# A nanobody interface on a Paenibacillus helix-turn-helix protein

## The target and its helical site

The target is a helix-turn-helix conjugative transposon-like domain-containing protein from Paenibacillus, and the sequence used here may represent a single domain of it. The site considered is largely helical, with nonpolar, polar and charged side chains and a short adjoining stretch of loop.

Target sequence: MEKKVPQISLSEDEFIELLLLARQNNKEATLRLIQHFEDDILYLSKFINMPSEDAVQSIKLELLQLIKHGSYGCITSD

The binder is a nanobody (VHH), whose framework carries the loops CDR1, CDR2 and CDR3.

Starting design: QVQLVESGGGLVQAEGSLRLSCLVSGDTSGALFIGWYRQAPGKQREFVARISIFGRAYYADSVRGRFTISKDNSKKTLYLQMGSLQPEDTAVYYCRLFSYGSYWGQGTQVTVSS

Modelled complex:
Amino acid sequence: MEKKVPQISLSEDEFIELLLLARQNNKEATLRLIQHFEDDILYLSKFINMPSEDAVQSIKLELLQLIKHGSYGCITSD
Amino acid sequence: QVQLVESGGGLVQAEGSLRLSCLVSGDTSGALFIGWYRQAPGKQREFVARISIFGRAYYADSVRGRFTISKDNSKKTLYLQMGSLQPEDTAVYYCRLFSYGSYWGQGTQVTVSS
């Protein structure tokens, strides 16, 4: 079984709501967004030259920065 | 400021294919998403597909498996490859870029005849 978090648990409206709540420092919304992006975070962590737990934390901090302050661009280069 | 221009719509027979394009101009360095929405006559605009800040594609259930979203950053263009089209896919298709506000294109009409 490869399913960790149901993809259908977030409608488009719910996703937008979570972004707005997370910007207002809502902890539950923030955790839900990290969970939503968990597979992306884990994938990207493999390309950072540091211990895996540190890489994951670094990407989570970047995601939080994007949510709170507007994006500066993707963590991966475009 | 950002501008979005859709193209590629038209009339197509059921089971046919179309590829929509959305040309993006202006400063996109802050985008969290870019995606496609559609609005059929008399209905509310609905989500079709998006690409998130990590490059992952998300699809509405009604189009998963038939539509493919992609982008070409060098051309600043978002694509929607639509296959196995059905009359219920008839709608105006809109490109949307989301940052701390939404930018919408003017839309492109897709009409699927039986």

Residues are numbered sequentially along each chain, without an antibody numbering scheme. All structures and binding effects described here are inferred by computation, and none has been measured. Each variant introduces one or more swaps into the baseline, the best design up to that point, and is compared with it. The starting design, which is the first baseline, cannot be placed reliably on the target.

## Positions across the three CDRs

F98W, in CDR3, ranks lower than the starting design. Tryptophan keeps the position aromatic while enlarging the ring system and adding a hydrogen-bond donor. Neither design has a dependable placement, so the loss cannot be traced to a contact.

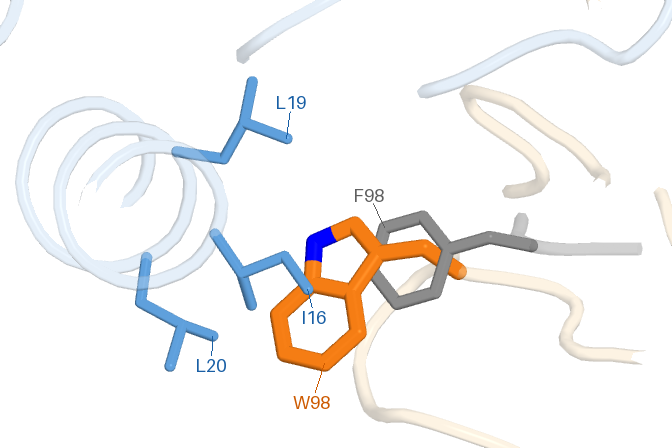
Binder swap F98W with target I16, L19 and L20, showing the old side chain in gray, the new one in orange and target residues in blue. Throughout, dashed lines are the polar contacts of just the one model drawn; the description keeps to bonds found in a majority of the models.

F98W+Y100R also underperforms in silico. It pairs the larger ring with a flexible, positively charged side chain in place of a CDR3 tyrosine. The binding geometry remains uncertain, and the result does not reveal what arginine would do alone.

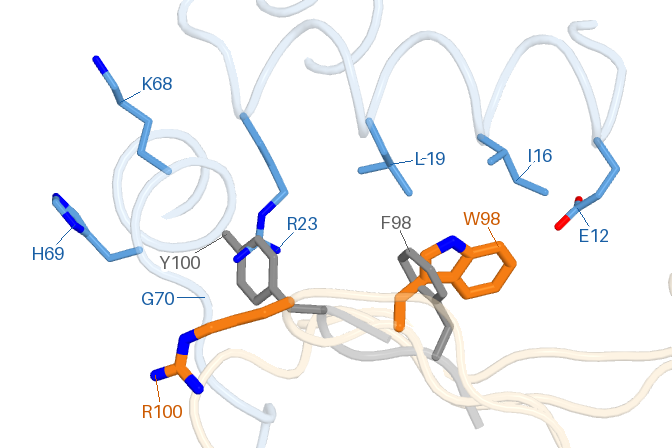
Binder swaps F98W+Y100R with target E12, I16, L19, R23, K68, H69 and G70.

With I53A+Y100L, predicted binding is weaker. A branched side chain in CDR2 shrinks to a methyl group, while CDR3 loses an aromatic ring and its hydroxyl. No trustworthy pose emerges, and either swap could be responsible.

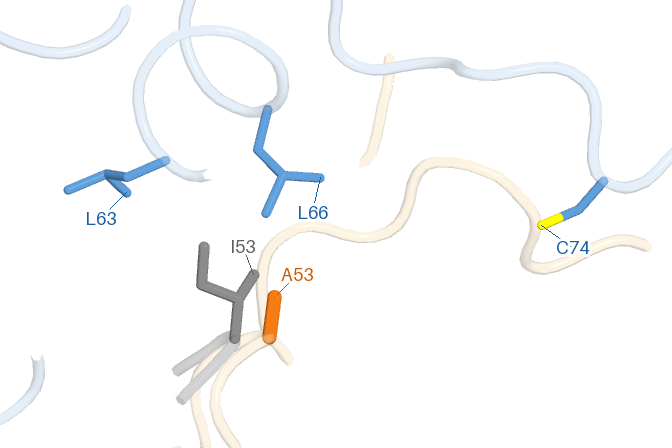
Binder swap I53A with target L63, L66 and C74.

R56Y ranks below the baseline. It exchanges a positive charge in CDR2 for a neutral aromatic group, but the complex is too poorly defined to show what either side chain touches.

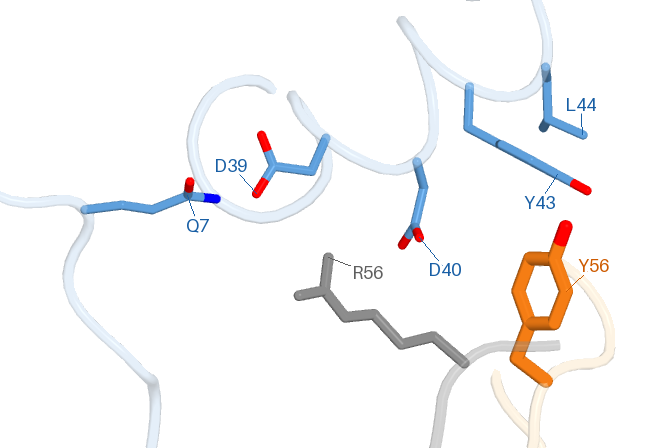
Binder swap R56Y with target Q7, D39, D40, Y43 and L44.

R50Y leaves predicted binding essentially unchanged. The same chemical exchange, made at the start of CDR2, does not settle the nanobody on the target, and it is not carried forward.

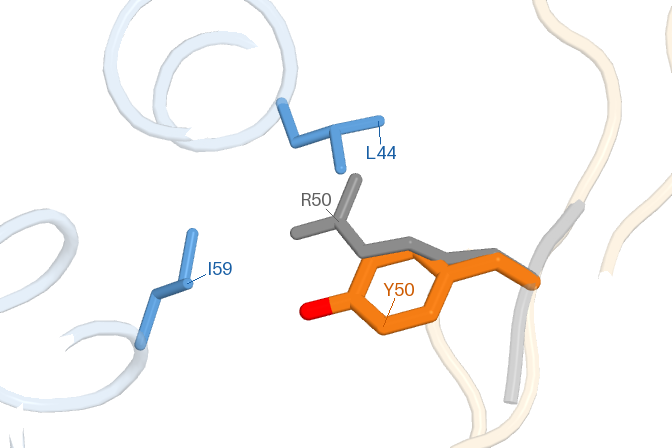
Binder swap R50Y with target L44 and I59, the old binder superimposed on the new pose.

In CDR1, S29W underperforms the baseline in silico. A small polar side chain becomes a bulky aromatic one, with no reliable indication that the added surface finds a partner.

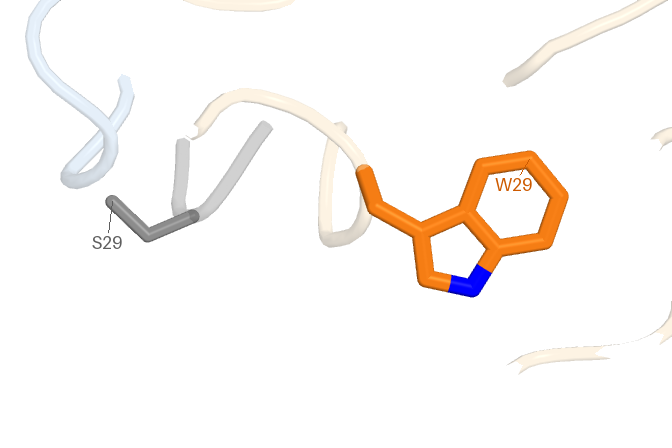
Binder swap S29W, the old binder superimposed on the new pose, with no target residue near enough to draw.

Predicted binding is weaker for R96F, which replaces a charge at the base of CDR3 with a nonpolar ring. The placement is again unresolved and offers no explanation. The starting design remains the baseline.

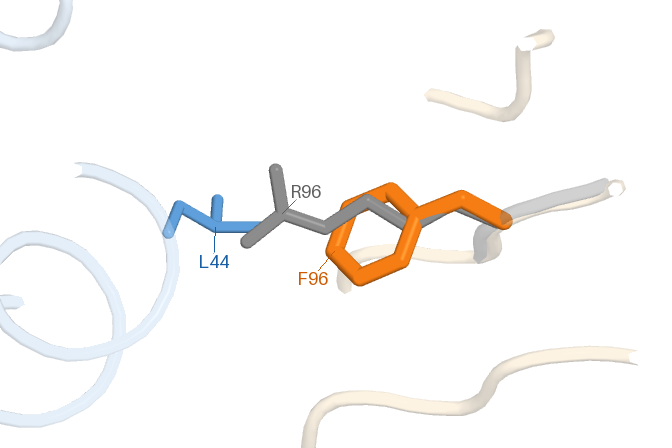
Binder swap R96F with target L44, the old binder superimposed on the new pose.

## CDR2 and the base of CDR1

S52E+I53M ranks higher and becomes the baseline. The nanobody now has a defined position on the target. Binder E52 lies against target F15, H36 and F37 and forms a hydrogen bond with H36, while binder M53 meets target F37, L63, I67 and S71.

Glutamate reaches farther than serine, which plausibly lets its methylene groups rest on the aromatic rings while its carboxylate engages the histidine. Methionine is flexible and can adapt to an uneven nonpolar surface. Because the swaps arrive together, this variant alone cannot assign the gain to either.

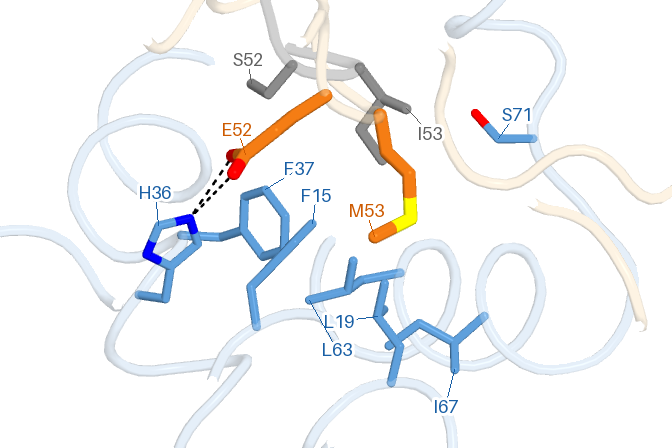
Binder swaps S52E+I53M with target F15, L19, H36, F37, L63, I67 and S71.

With I34Y, in CDR1, predicted binding is far stronger, and the swap is carried forward. Binder I34 rests on target C74 and I75, whereas Y34 has no persistent contact with the target. Instead, the pose shifts. Binder L32 gains contact with target L66, and target R23 now meets binder F98 and forms a backbone hydrogen bond with binder Y100. In exchange, the backbone hydrogen bond between binder A31 and target S71 disappears, as does the packing of binder L32 on target R23 and of binder R50 on target E12.

The benefit therefore appears to be indirect. Tyrosine may change how the loops are supported, or disfavor the earlier arrangement, so that CDR3 takes over from CDR1 at target R23.

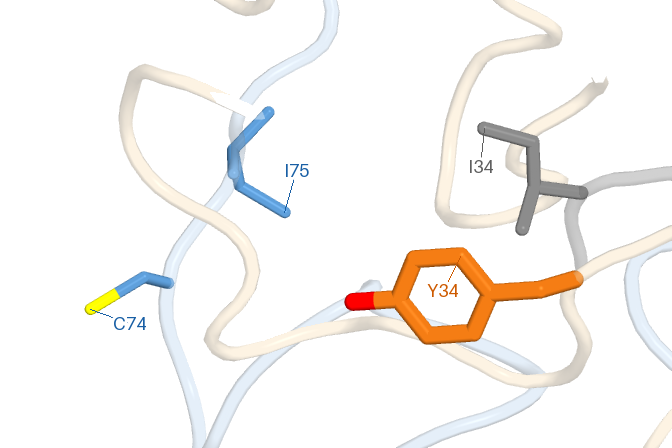
Binder swap I34Y with target C74 and I75.

## Loop contacts along the helical face

F98W, made in this new baseline, ranks lower. Binder F98 touches target I16, L19 and R23; W98 keeps I16 and L19 but trades R23 for L20. Across the interface, binder M53 and F54 both lose contact with target L63. The larger ring may be accommodated only at the expense of CDR2 packing.

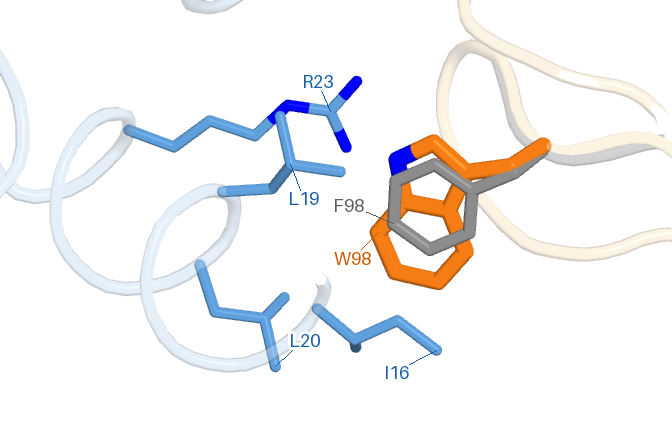
Binder swap F98W with target I16, L19, L20 and R23.

The CDR1 swap G30W underperforms in silico. Binder G30 only grazes target L66 and G70, whereas W30 lies against both and reaches target S71. These added contacts do not account for the loss. One possibility is that glycine allows a backbone conformation, or a close approach to the target's loop, that tryptophan hinders.

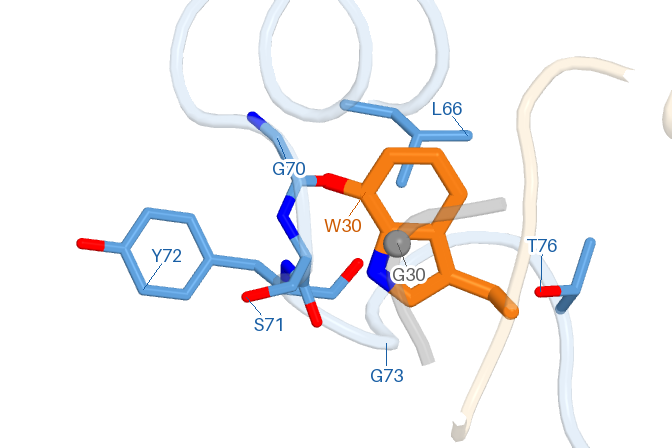
Binder swap G30W with target L66, G70, S71, Y72, G73 and T76, the old binder superimposed on the new pose.

For E52S+F54S, predicted binding is far weaker. In the baseline, binder E52 engages target F15, H36 and F37, although it sits near the like charge of target D40, and binder F54 covers target F37, D40, L44 and L63. With serine at both positions, the nanobody no longer has a reliable placement. Serine is probably too short and polar to replace this packing, and any relief of charge repulsion fails to compensate. The result points to this part of CDR2 as an anchor, without separating the two positions.

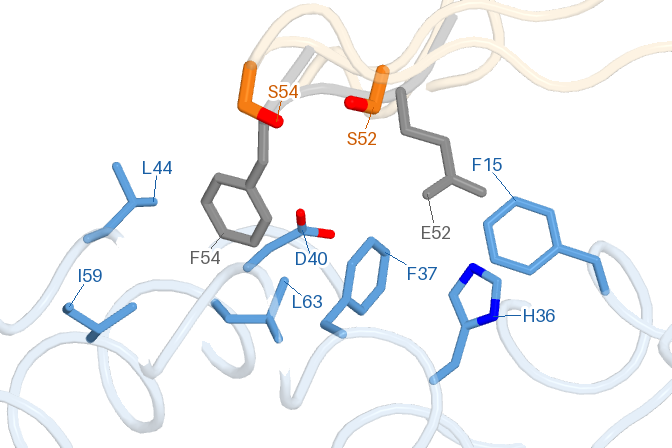
Binder swaps E52S+F54S with target F15, H36, F37, D40, L44, I59 and L63, the variant superimposed on the earlier design's pose.

L32F ranks far below the baseline. Binder L32, in CDR1, fits against target L19, L66 and I67, and phenylalanine retains these partners while adding target F15. Elsewhere, however, binder F54 loses target L63, and the salt bridge to target E12 passes from binder R50 to binder R96. A nonpolar side chain suits this surface, but the broad, rigid ring seems to disturb how the other loops sit.

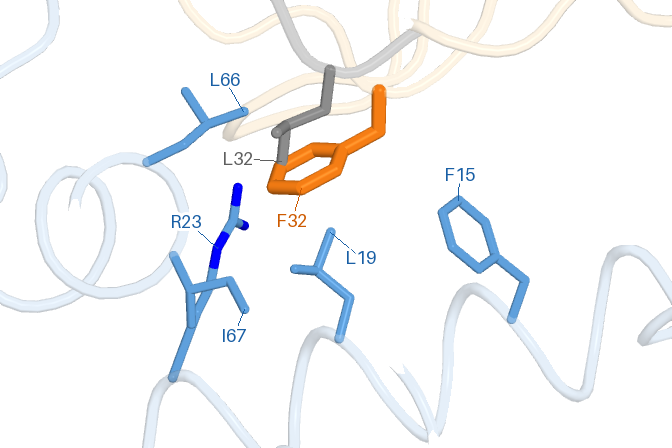
Binder swap L32F with target F15, L19, R23, L66 and I67.

## The nonpolar patch and its rim

M53I ranks about level with the baseline, so methionine stays. Binder M53 sits against target L63 and L66, which isoleucine only brushes. Close packing here thus appears dispensable. Since isoleucine is the starting residue, the result also suggests that S52E contributes more to the gain of S52E+I53M, although the intervening change of pose makes that inference tentative.

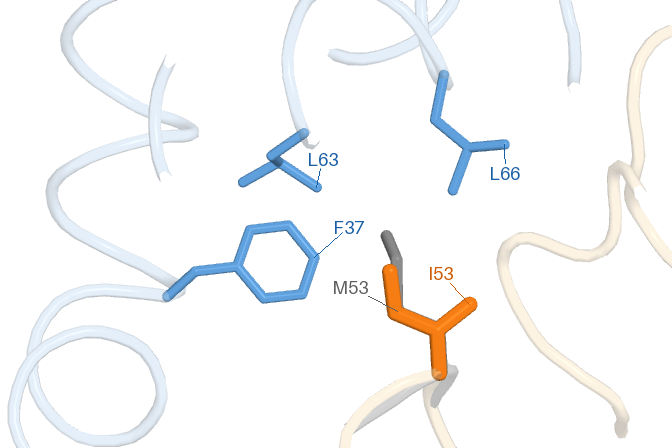
Binder swap M53I with target F37, L63 and L66.

Y100R outperforms the baseline in silico and is retained. Binder R100 preserves the backbone hydrogen bond to target R23 but gives up the tyrosine's packing against target H69 and G70. No new contact explains the improvement. Arginine may be better solvated at the rim, or its charge may complement a target that is acidic overall. Its earlier appearance in a lower-ranked variant involves both F98W and a different baseline, which shows how context can obscure a useful swap.

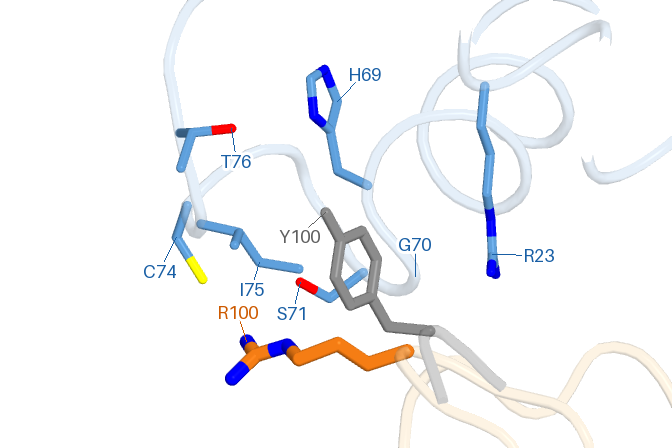
Binder swap Y100R with target R23, H69, G70, S71, C74, I75 and T76.

Predicted binding is stronger with M53V, which also enters the baseline. Binder V53 keeps the contact with target L66 and gives up that with target L63, so additional packing is not the explanation. Valine has less conformational freedom to lose than methionine and is more compact than isoleucine, which may make it an easier fit. It does not follow that smaller is always better: alanine appears only in I53A+Y100L, which ranks lower than its own baseline.

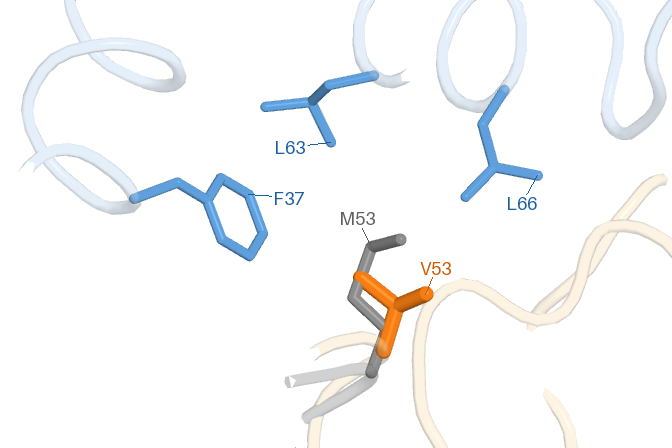
Binder swap M53V with target F37, L63 and L66.

F33Y, in CDR1, underperforms in silico by a wide margin. Binder F33 lies on target F15, I16 and L19. Tyrosine keeps the first two and forms a hydrogen bond with target E12, but loses L19. Other contacts appear, between binder L32 and target L19 and between binder V53 and target F37, along with a salt bridge from binder R96 to target E12. The hydroxyl may draw the ring away from its nonpolar seat, or cost more to remove from water than its hydrogen bond repays. F33 is retained.

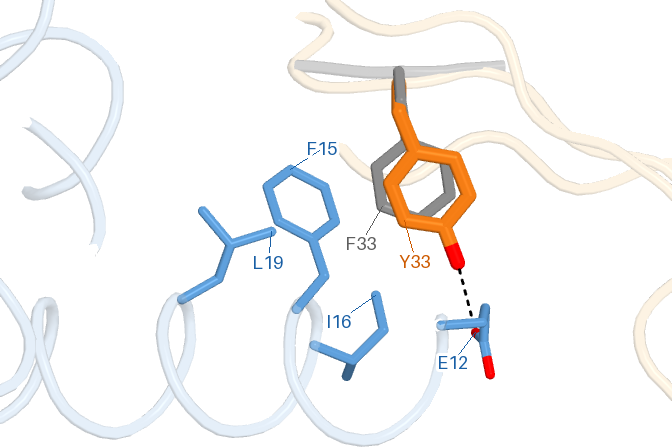
Binder swap F33Y with target E12, F15, I16 and L19.

## The interface as a whole

The best design overall is I34Y+S52E+I53V+Y100R, written relative to the starting sequence. It ranks far higher than the starting design, and its interface is predicted with confidence.

Final design: QVQLVESGGGLVQAEGSLRLSCLVSGDTSGALFYGWYRQAPGKQREFVARIEVFGRAYYADSVRGRFTISKDNSKKTLYLQMGSLQPEDTAVYYCRLFSRGSYWGQGTQVTVSS

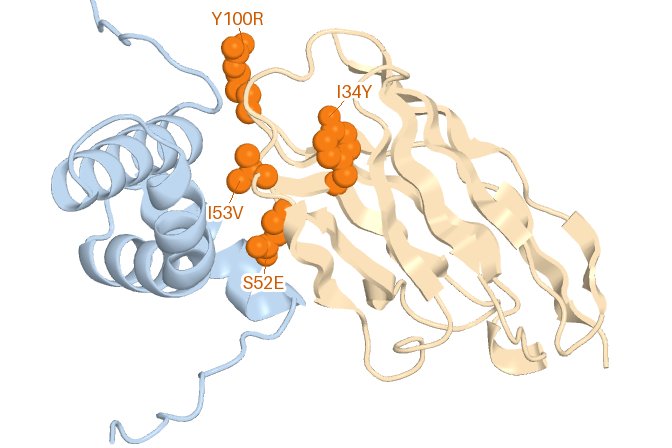
The whole final complex, with the target in pale blue, the binder in pale orange and the side chains that differ from the start as orange spheres.

The predictions favor a nonpolar center with closely matched side-chain sizes. Binder L32 lies on target L66 and I67, binder F33 on target F15, I16 and L19, and binder F98 on target L19 and R23. In CDR2, they favor glutamate at position 52, hydrogen-bonded to target H36, together with phenylalanine at 54 against target F37, D40, L44 and L63. A compact valine is preferred between them. Tyrosine at binder position 34 brings a large predicted gain, apparently by influencing the pose.

Polar contacts surround this center in the model. Target E12 forms a salt bridge with binder R50 and a hydrogen bond with framework Y37, and it also touches framework F47. Binder R56 pairs with target D40, and binder Y58 rests on target H36. Backbone hydrogen bonds link binder G30 to target G70, and binder S99 and R100 to target R23, with arginine preferred over tyrosine at position 100. The individual value of most of these rim contacts is untested in this pose.

The predictions disfavor added bulk in the form of tryptophan at binder positions 30 and 98 or phenylalanine at 32. They also disfavor a hydroxyl on the ring at 33, and serine at 52 and 54 together. Several of these swaps add contacts and still rank lower, so on this target the predictions favor preserving the joint fit of all three loops over enlarging the footprint of any one side chain.